Biochemist: The target is a thioredoxin-like fold domain-containing protein from the PVC group: MRKIQVLGAGCSKCRTLAANAEQAVTDAGVEGEVVKVQEIADILAFDGVRALPALAVDGEVKACGRVLSPDEIRKLIG

The starting antibody Fv, numbered sequentially along each chain, is: VH: EVKLVESGGGLVKLGGSLKLSCAASGFTLSKNNLSWVRQTPEKRLELVAAIFSKGDRIYYPDTVKGLFTISRDNAKNTLYLQMSRLKSEDTALYYCTRFLGSDFEIGRFDYWGQGTSVTVSS VL: DIVLTQSTSSLSASLGDRVTITCRASQDIDGELSWYQQRPDGTVKLLIYYADVLQSGVPSRFSGSGSGTDYSLTITNLEQEDIATYFCQQSYPNHPVTFGGGTKLEIK

Backbone model:
Amino acid sequence: MRKIQVLGAGCSKCRTLAANAEQAVTDAGVEGEVVKVQEIADILAFDGVRALPALAVDGEVKACGRVLSPDEIRKLIG
Amino acid sequence: EVKLVESGGGLVKLGGSLKLSCAASGFTLSKNNLSWVRQTPEKRLELVAAIFSKGDRIYYPDTVKGLFTISRDNAKNTLYLQMSRLKSEDTALYYCTRFLGSDFEIGRFDYWGQGTSVTVSS
Amino acid sequence: DIVLTQSTSSLSASLGDRVTITCRASQDIDGELSWYQQRPDGTVKLLIYYADVLQSGVPSRFSGSGSGTDYSLTITNLEQEDIATYFCQQSYPNHPVTFGGGTKLEIK
Repeated sequence: MRKIQVLGAGCSKCRTLAANAEQAVTDAGVEGEVVKVQEIADILAFDGVRALPALAVDGEVKACGRVLSPDEIRKLIG
Repeated sequence: EVKLVESGGGLVKLGGSLKLSCAASGFTLSKNNLSWVRQTPEKRLELVAAIFSKGDRIYYPDTVKGLFTISRDNAKNTLYLQMSRLKSEDTALYYCTRFLGSDFEIGRFDYWGQGTSVTVSS
Repeated sequence: DIVLTQSTSSLSASLGDRVTITCRASQDIDGELSWYQQRPDGTVKLLIYYADVLQSGVPSRFSGSGSGTDYSLTITNLEQEDIATYFCQQSYPNHPVTFGGGTKLEIK
């Protein structure tokens, strides 16, 4: 089971990234869970978070500071 | 390759019923968020029903609540809209759509069918 | 409900032009705005979401901007295929989704 973490404080960019991540999991056909990480202390537990929103896959940060498309996320998880 | 094809529209009498169908190809309908959006003769777009892929949540606007029913048949990869007690204001072009969103919020509609026309006459 | 107003219902322009279509929300929607193209044959495509994010497969001559209550769609190097009606749509949380009234773009 893949875990896709959306790191951010619940802003509209974060909601959009989460929606894109949900679609990416569906499109990839993998078992996956989109997890929203919104508390600052929990976000800081991830290495390499330089800007929000950020996306991590299985705890590893893959992108910061922009809203990845569903296709971009699918390529990261598939 | 993603396609949504609506059917079942036509002329129906005031107070009548009609069931619209939307055949999906190129994706698994049961794993995707789906909705019906209609365009009135005045060209206004209105969401009339939505069903989330996490299948315990359905949305209807107050204008059609209790009159329209959205459903799907996963074996046939087909979405439905059952319309009852039809009124003249239900005359519209009905689109089947996929939408993206999270937390049971609708964000945007990224795939649209061609539409099927419903005319309610007296 | 959040009302979206597209103050211009019809717009004429020439091939190669730059056009801007506006959409005003009745309240702050924090960038939760999408743009759609409806061609004369009824075909609808998503162009822009979250005010300025380009949908995959949409030409880069389309762009979106705005914040708060005021949003716009810009088309550069206008082409014949851009003859369409353009709709905005908001998705602000805890509100029903609503659409603008549309702006019909014609080539003169």

Structural biologist: All structures and binding effects here are computed predictions, not laboratory measurements.

Biochemist: In the first step, does the heavy-chain arginine 108 to lysine variant lose affinity for the target?

Structural biologist: Yes, predicted affinity falls sharply. Arg108 hydrogen-bonds to the target's Asn20, whereas lysine yields no reliable binding arrangement. Positive charge alone is apparently not enough.

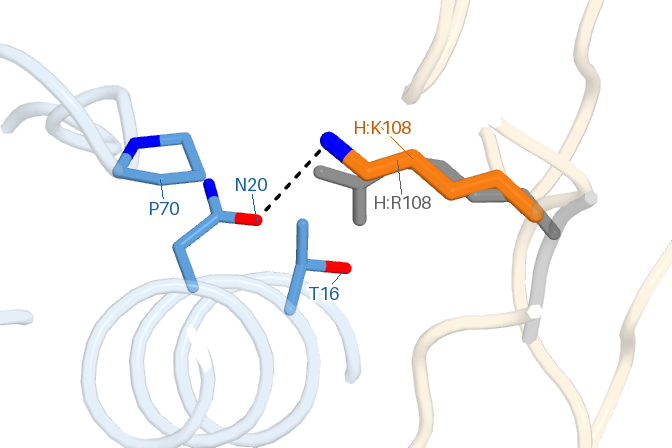
Heavy-chain arginine 108 (gray) to lysine (orange), with target Thr16, Asn20 and Pro70 (blue). Each close-up shows one of several predicted models, with close polar atoms joined by dashes; the discussion ignores those that don't recur across predictions.

Biochemist: How would you describe the impact of heavy-chain arginine 108 to alanine?

Structural biologist: Negative, by prediction, though milder than lysine. Alanine cannot make the bond to target Asn20. Heavy-chain Arg98 now rests against target Gln23, and light-chain Tyr50 against target Thr16, but these contacts seem insufficient compensation.

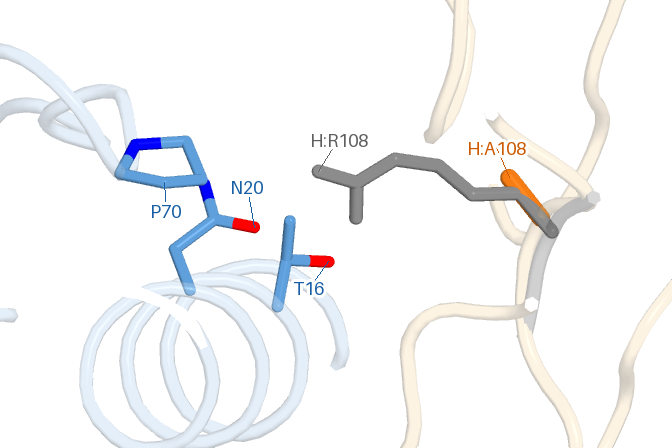
Heavy-chain arginine 108 to alanine, with target Thr16, Asn20 and Pro70.

Biochemist: Would light-chain tyrosine 49 to arginine be a gain or a loss?

Structural biologist: A large predicted loss. This framework tyrosine lies against target Thr16 and hydrogen-bonds to Asn20. With arginine the complex becomes uncertain, perhaps because a flexible, charged chain cannot replace a flat ring.

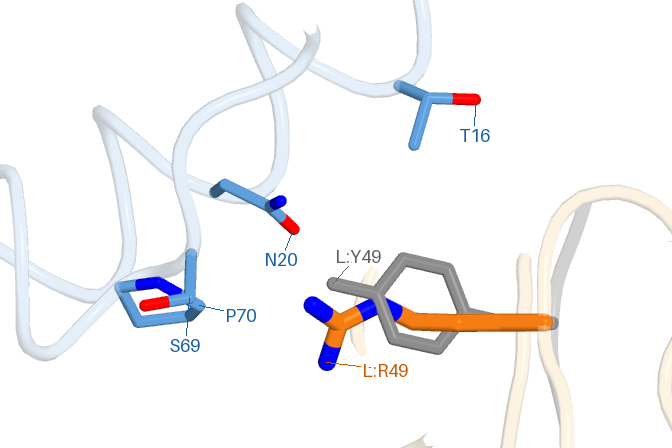
Light-chain tyrosine 49 to arginine, overlaid on the earlier pose, with target Thr16, Asn20, Ser69 and Pro70.

Biochemist: In which direction does heavy-chain asparagine 32 to histidine push binding?

Structural biologist: Downward, in the prediction. This CDR-H1 position keeps its hydrogen bond to target Gln23 and adds packing against Thr26, so the contacts do not explain the decline.

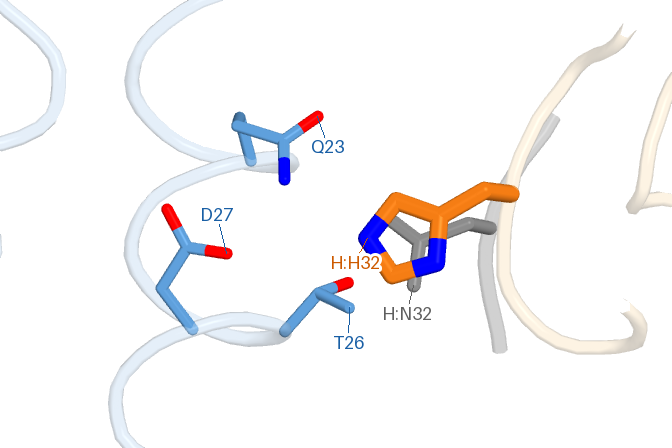
Heavy-chain asparagine 32 to histidine, with target Gln23, Thr26 and Asp27.

Biochemist: Is the effect of light-chain proline 93 to serine positive, negative, or null?

Structural biologist: Positive for predicted affinity, and this becomes the incumbent, the design we build on. Both residues sit against target Arg15, so the contacts offer no clear reason. Serine may let CDR-L3 settle more comfortably than rigid proline does.

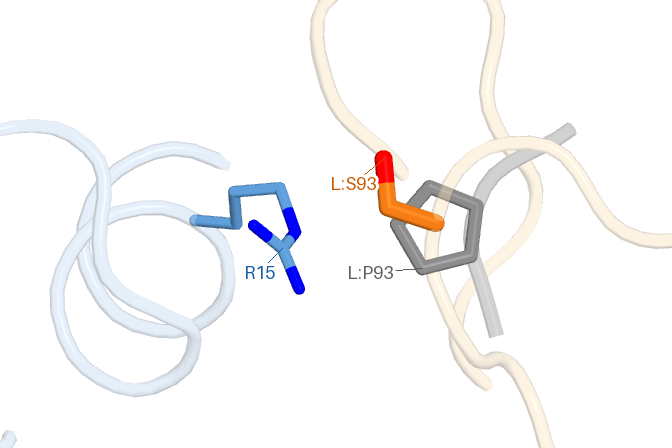
Light-chain proline 93 to serine, with target Arg15.

Biochemist: Is light-chain tyrosine 50 to tryptophan expected to enhance or reduce affinity?

Structural biologist: It is expected to reduce it greatly. In CDR-L2, Tyr50 hydrogen-bonds to target Ser12 and lies against Ser12 and Lys13. Tryptophan leaves the docking unresolved, possibly because it is bulkier and lacks the hydroxyl.

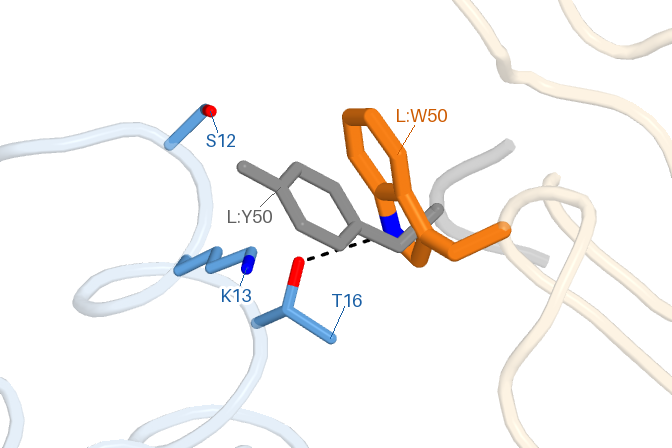
Light-chain tyrosine 50 to tryptophan, with target Ser12, Lys13 and Thr16.

Biochemist: Does the heavy-chain leucine 100 to arginine variant lose affinity?

Structural biologist: Yes, the computed loss is large. Leu100 in CDR-H3 leans on target Gln23, while the arginine variant cannot be placed with confidence. A compact, nonpolar side chain probably suits this helix face better than a long, charged one.

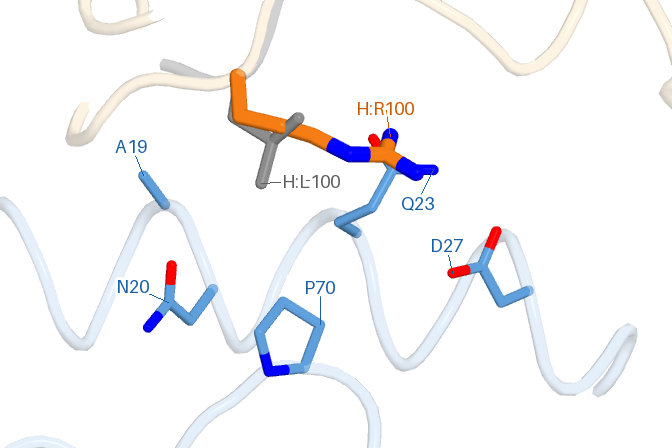
Heavy-chain leucine 100 to arginine, overlaid on the earlier pose, with target Ala19, Asn20, Gln23 and Asp27.

Biochemist: What impact does heavy-chain phenylalanine 99 to glutamate have?

Structural biologist: Strongly negative, as modelled, with no dependable complex. Phe99 only grazes target Gln23, so direct contact explains little. The ring may instead support the shape of CDR-H3.

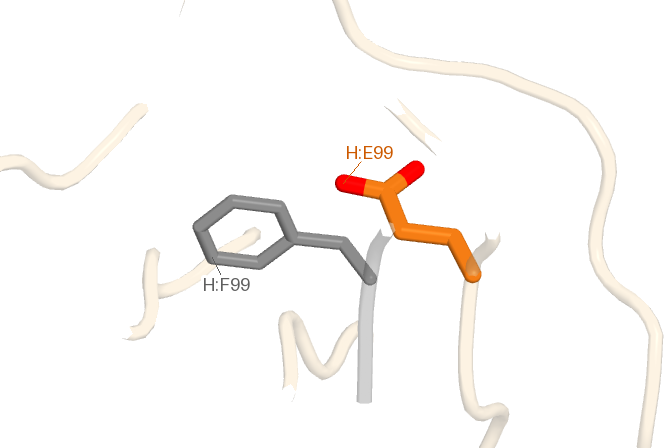
Heavy-chain phenylalanine 99 to glutamate, with no target residue close enough to draw.

Biochemist: Would heavy-chain lysine 31 to arginine be a gain or a loss?

Structural biologist: Neither one; predicted binding is about the same, so the incumbent stays. In CDR-H1, lysine brushes target Thr26 and arginine packs more fully against it, apparently to little benefit.

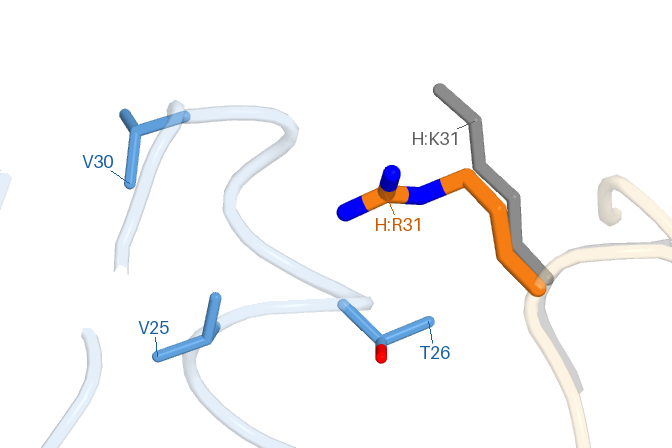
Heavy-chain lysine 31 to arginine, with target Val25, Thr26 and Val30.

Biochemist: Which way does heavy-chain asparagine 32 to aspartate push binding?

Structural biologist: Downward, as computed. The hydrogen bond to target Gln23 gives way to faint contact with Gln23 and Thr26, and heavy-chain Arg98 loses its salt bridge to target Asp27. The added negative charge may disturb that pair.

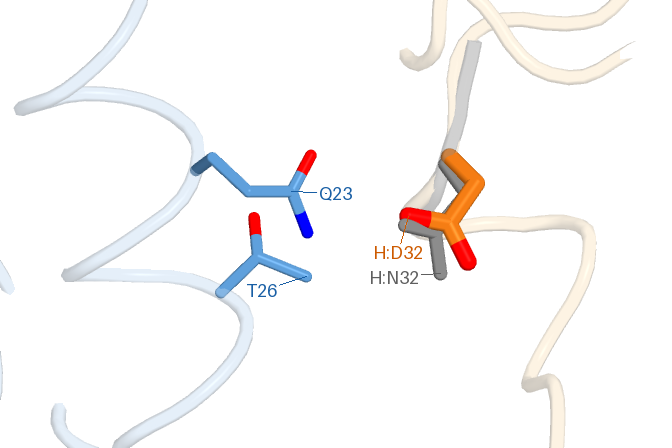
Heavy-chain asparagine 32 to aspartate, with target Gln23 and Thr26.

Biochemist: Is the effect of light-chain aspartate 30 to threonine positive, negative, or null?

Structural biologist: Negative, in the prediction. Asp30 in CDR-L1 holds target Ser12 through a backbone hydrogen bond, another hydrogen bond and packing. Threonine keeps only the backbone bond, suggesting that the carboxylate matters.

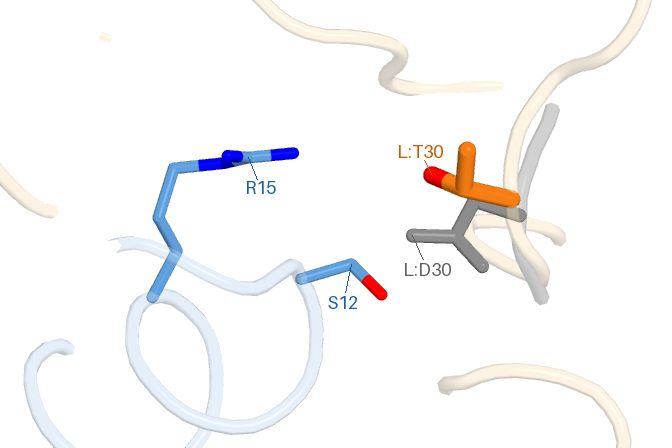
Light-chain aspartate 30 to threonine, with target Ser12 and Arg15.

Biochemist: Is heavy-chain arginine 108 to threonine expected to be affinity-enhancing or affinity-reducing?

Structural biologist: Expected to be strongly reducing, and no trustworthy arrangement emerges. Taken with lysine and alanine, this suggests that arginine's reach and guanidinium group suit target Asn20, though why alanine costs least is unclear.

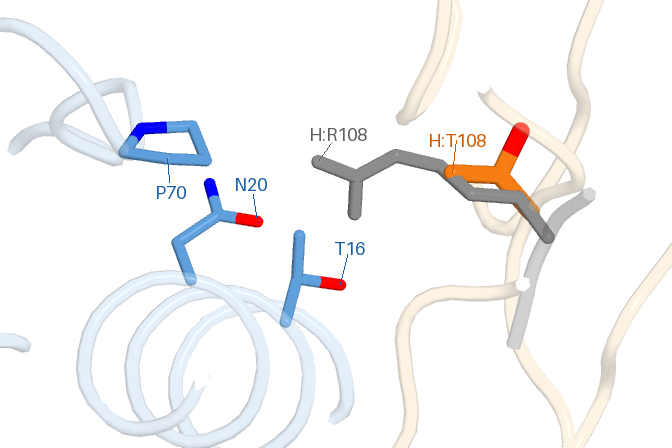
Heavy-chain arginine 108 to threonine, with target Thr16, Asn20 and Pro70.

Biochemist: Does the heavy-chain asparagine 32 to lysine mutation cost affinity?

Structural biologist: Yes, predicted affinity drops steeply. Lysine trades the hydrogen bond to target Gln23 for packing against Thr26 and a salt bridge with Asp27. Light-chain Glu32 gains a hydrogen bond to target Ser12, but heavy-chain Arg98 loses its own bridge to Asp27. The new charge pair seems to displace an existing one.

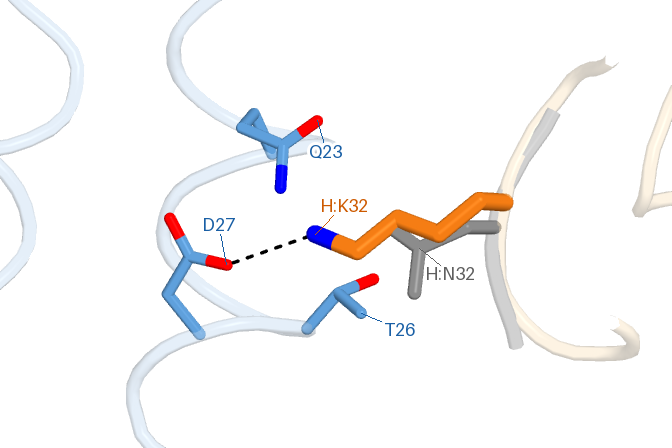
Heavy-chain asparagine 32 to lysine, with target Gln23, Thr26 and Asp27.

Biochemist: How would you describe the impact of light-chain serine 56 to isoleucine?

Structural biologist: Negligible, by prediction, so serine stays. Either residue at this CDR-L2 position only skims target Asp71, whose charge probably offers little to a hydrophobic side chain.

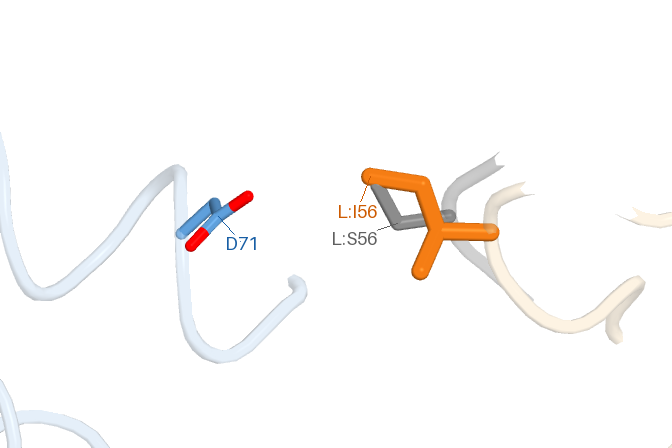
Light-chain serine 56 to isoleucine, with target Asp71.

Biochemist: Would heavy-chain glycine 107 to isoleucine be a gain or a loss?

Structural biologist: A large predicted gain, and this step gives a new incumbent. Glycine makes no lasting target contact, whereas isoleucine packs against target Arg15. That arginine also gains a salt bridge with heavy-chain Glu105 and a backbone hydrogen bond with light-chain Ser91, while heavy-chain Leu100 reaches target Ala19. The branched side chain plausibly fills a gap and steadies CDR-H3, helping its neighbours engage.

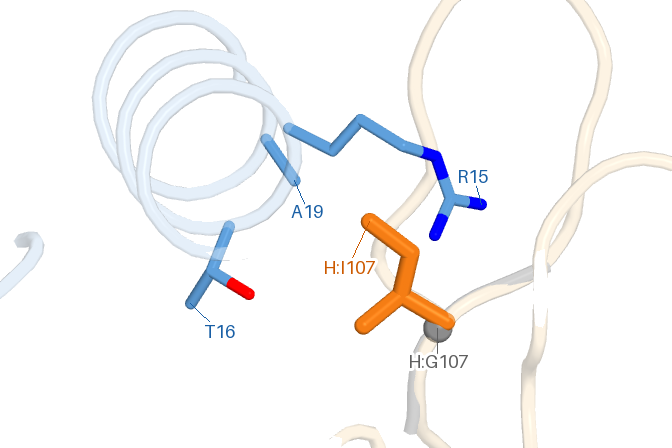
Heavy-chain glycine 107 to isoleucine, with target Arg15, Thr16 and Ala19.

Biochemist: In which direction does light-chain tyrosine 49 to serine push binding?

Structural biologist: Far downward, as modelled. Serine loses the ring's contact with target Thr16, and heavy-chain Leu100 and Asp103 stop packing against target Ala19 and Lys36, respectively. Since arginine also fares badly here, the ring may brace the wider interface.

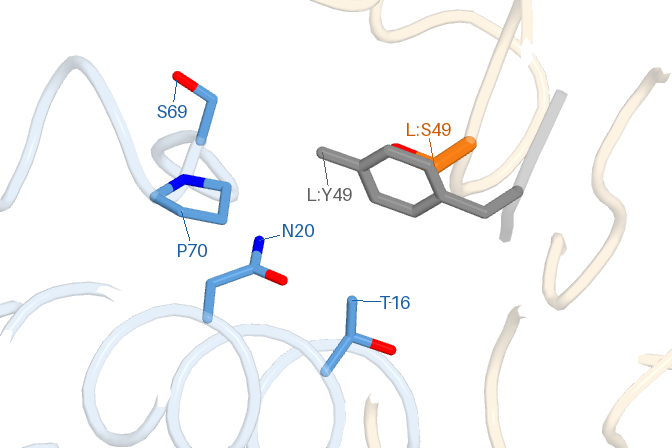
Light-chain tyrosine 49 to serine, with target Thr16, Asn20, Ser69 and Pro70.

Biochemist: Is the effect of light-chain valine 53 to leucine positive, negative, or null?

Structural biologist: Positive for computed affinity, and the mutation is kept. Valine in CDR-L2 has no consistent target contact, while leucine meets target Val67. Its extra length probably brings two nonpolar surfaces together.

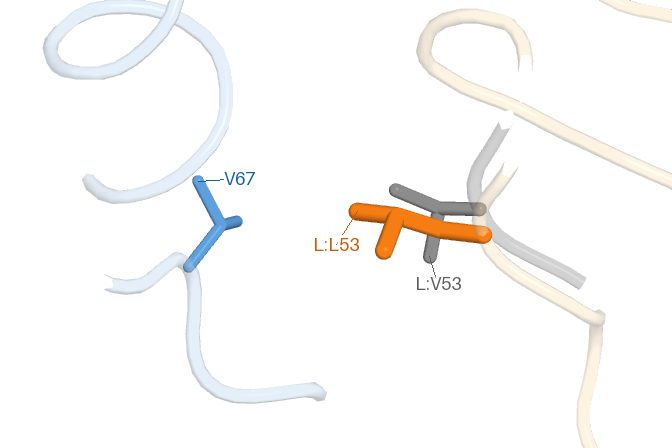
Light-chain valine 53 to leucine, with target Val67.

Biochemist: Which design comes out best overall?

Structural biologist: The one combining light-chain proline 93 to serine, heavy-chain glycine 107 to isoleucine and light-chain valine 53 to leucine. It has a confidently modelled interface and is predicted to bind far better than the start: VH: EVKLVESGGGLVKLGGSLKLSCAASGFTLSKNNLSWVRQTPEKRLELVAAIFSKGDRIYYPDTVKGLFTISRDNAKNTLYLQMSRLKSEDTALYYCTRFLGSDFEIIRFDYWGQGTSVTVSS VL: DIVLTQSTSSLSASLGDRVTITCRASQDIDGELSWYQQRPDGTVKLLIYYADLLQSGVPSRFSGSGSGTDYSLTITNLEQEDIATYFCQQSYSNHPVTFGGGTKLEIK

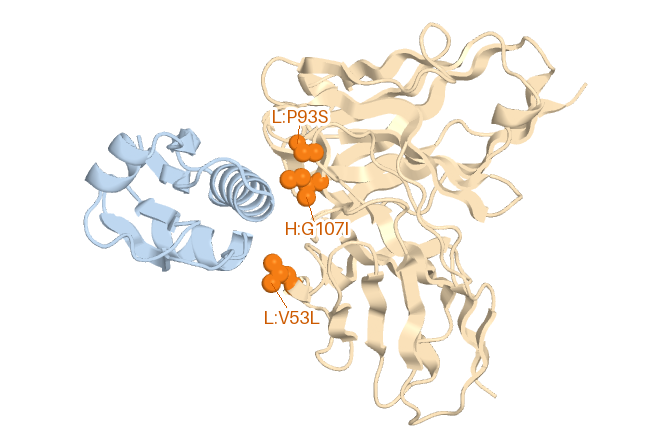
The final complex, with the target pale blue, the binder pale orange and side chains differing from the start as orange spheres.

Biochemist: What does this target want from a binder?

Structural biologist: The predictions favor polar partners along the target's helical stretch from Ser12 to Asp27, reinforced by nonpolar packing. On the light chain, that means acidic Asp30 and aromatic Tyr50 at target Ser12, the Tyr49 ring at Thr16, and Leu53 reaching the loop residue Val67. Target Arg15 is best surrounded, with charge partners at light-chain Glu32 and heavy-chain Glu105, and packing from heavy-chain Ile107 and light-chain Ser93.

On the heavy chain, they favor Arg108 hydrogen-bonding to target Asn20, neutral Asn32 at Gln23, nonpolar Leu100 over Ala19 and Gln23, and Arg98 paired with Asp27. Heavy-chain Lys54 and Asp103 also form salt bridges, to target Glu22 and Lys36, though no mutation tests them.

They disfavor adding charge at heavy-chain positions 32, 99 and 100, or replacing heavy-chain Arg108 or light-chain Tyr49 and Tyr50. Even swaps that look conservative can be costly. They lean toward preserving established hydrogen bonds and salt bridges, and adding aliphatic bulk where an idle position can reach a surface to pack against.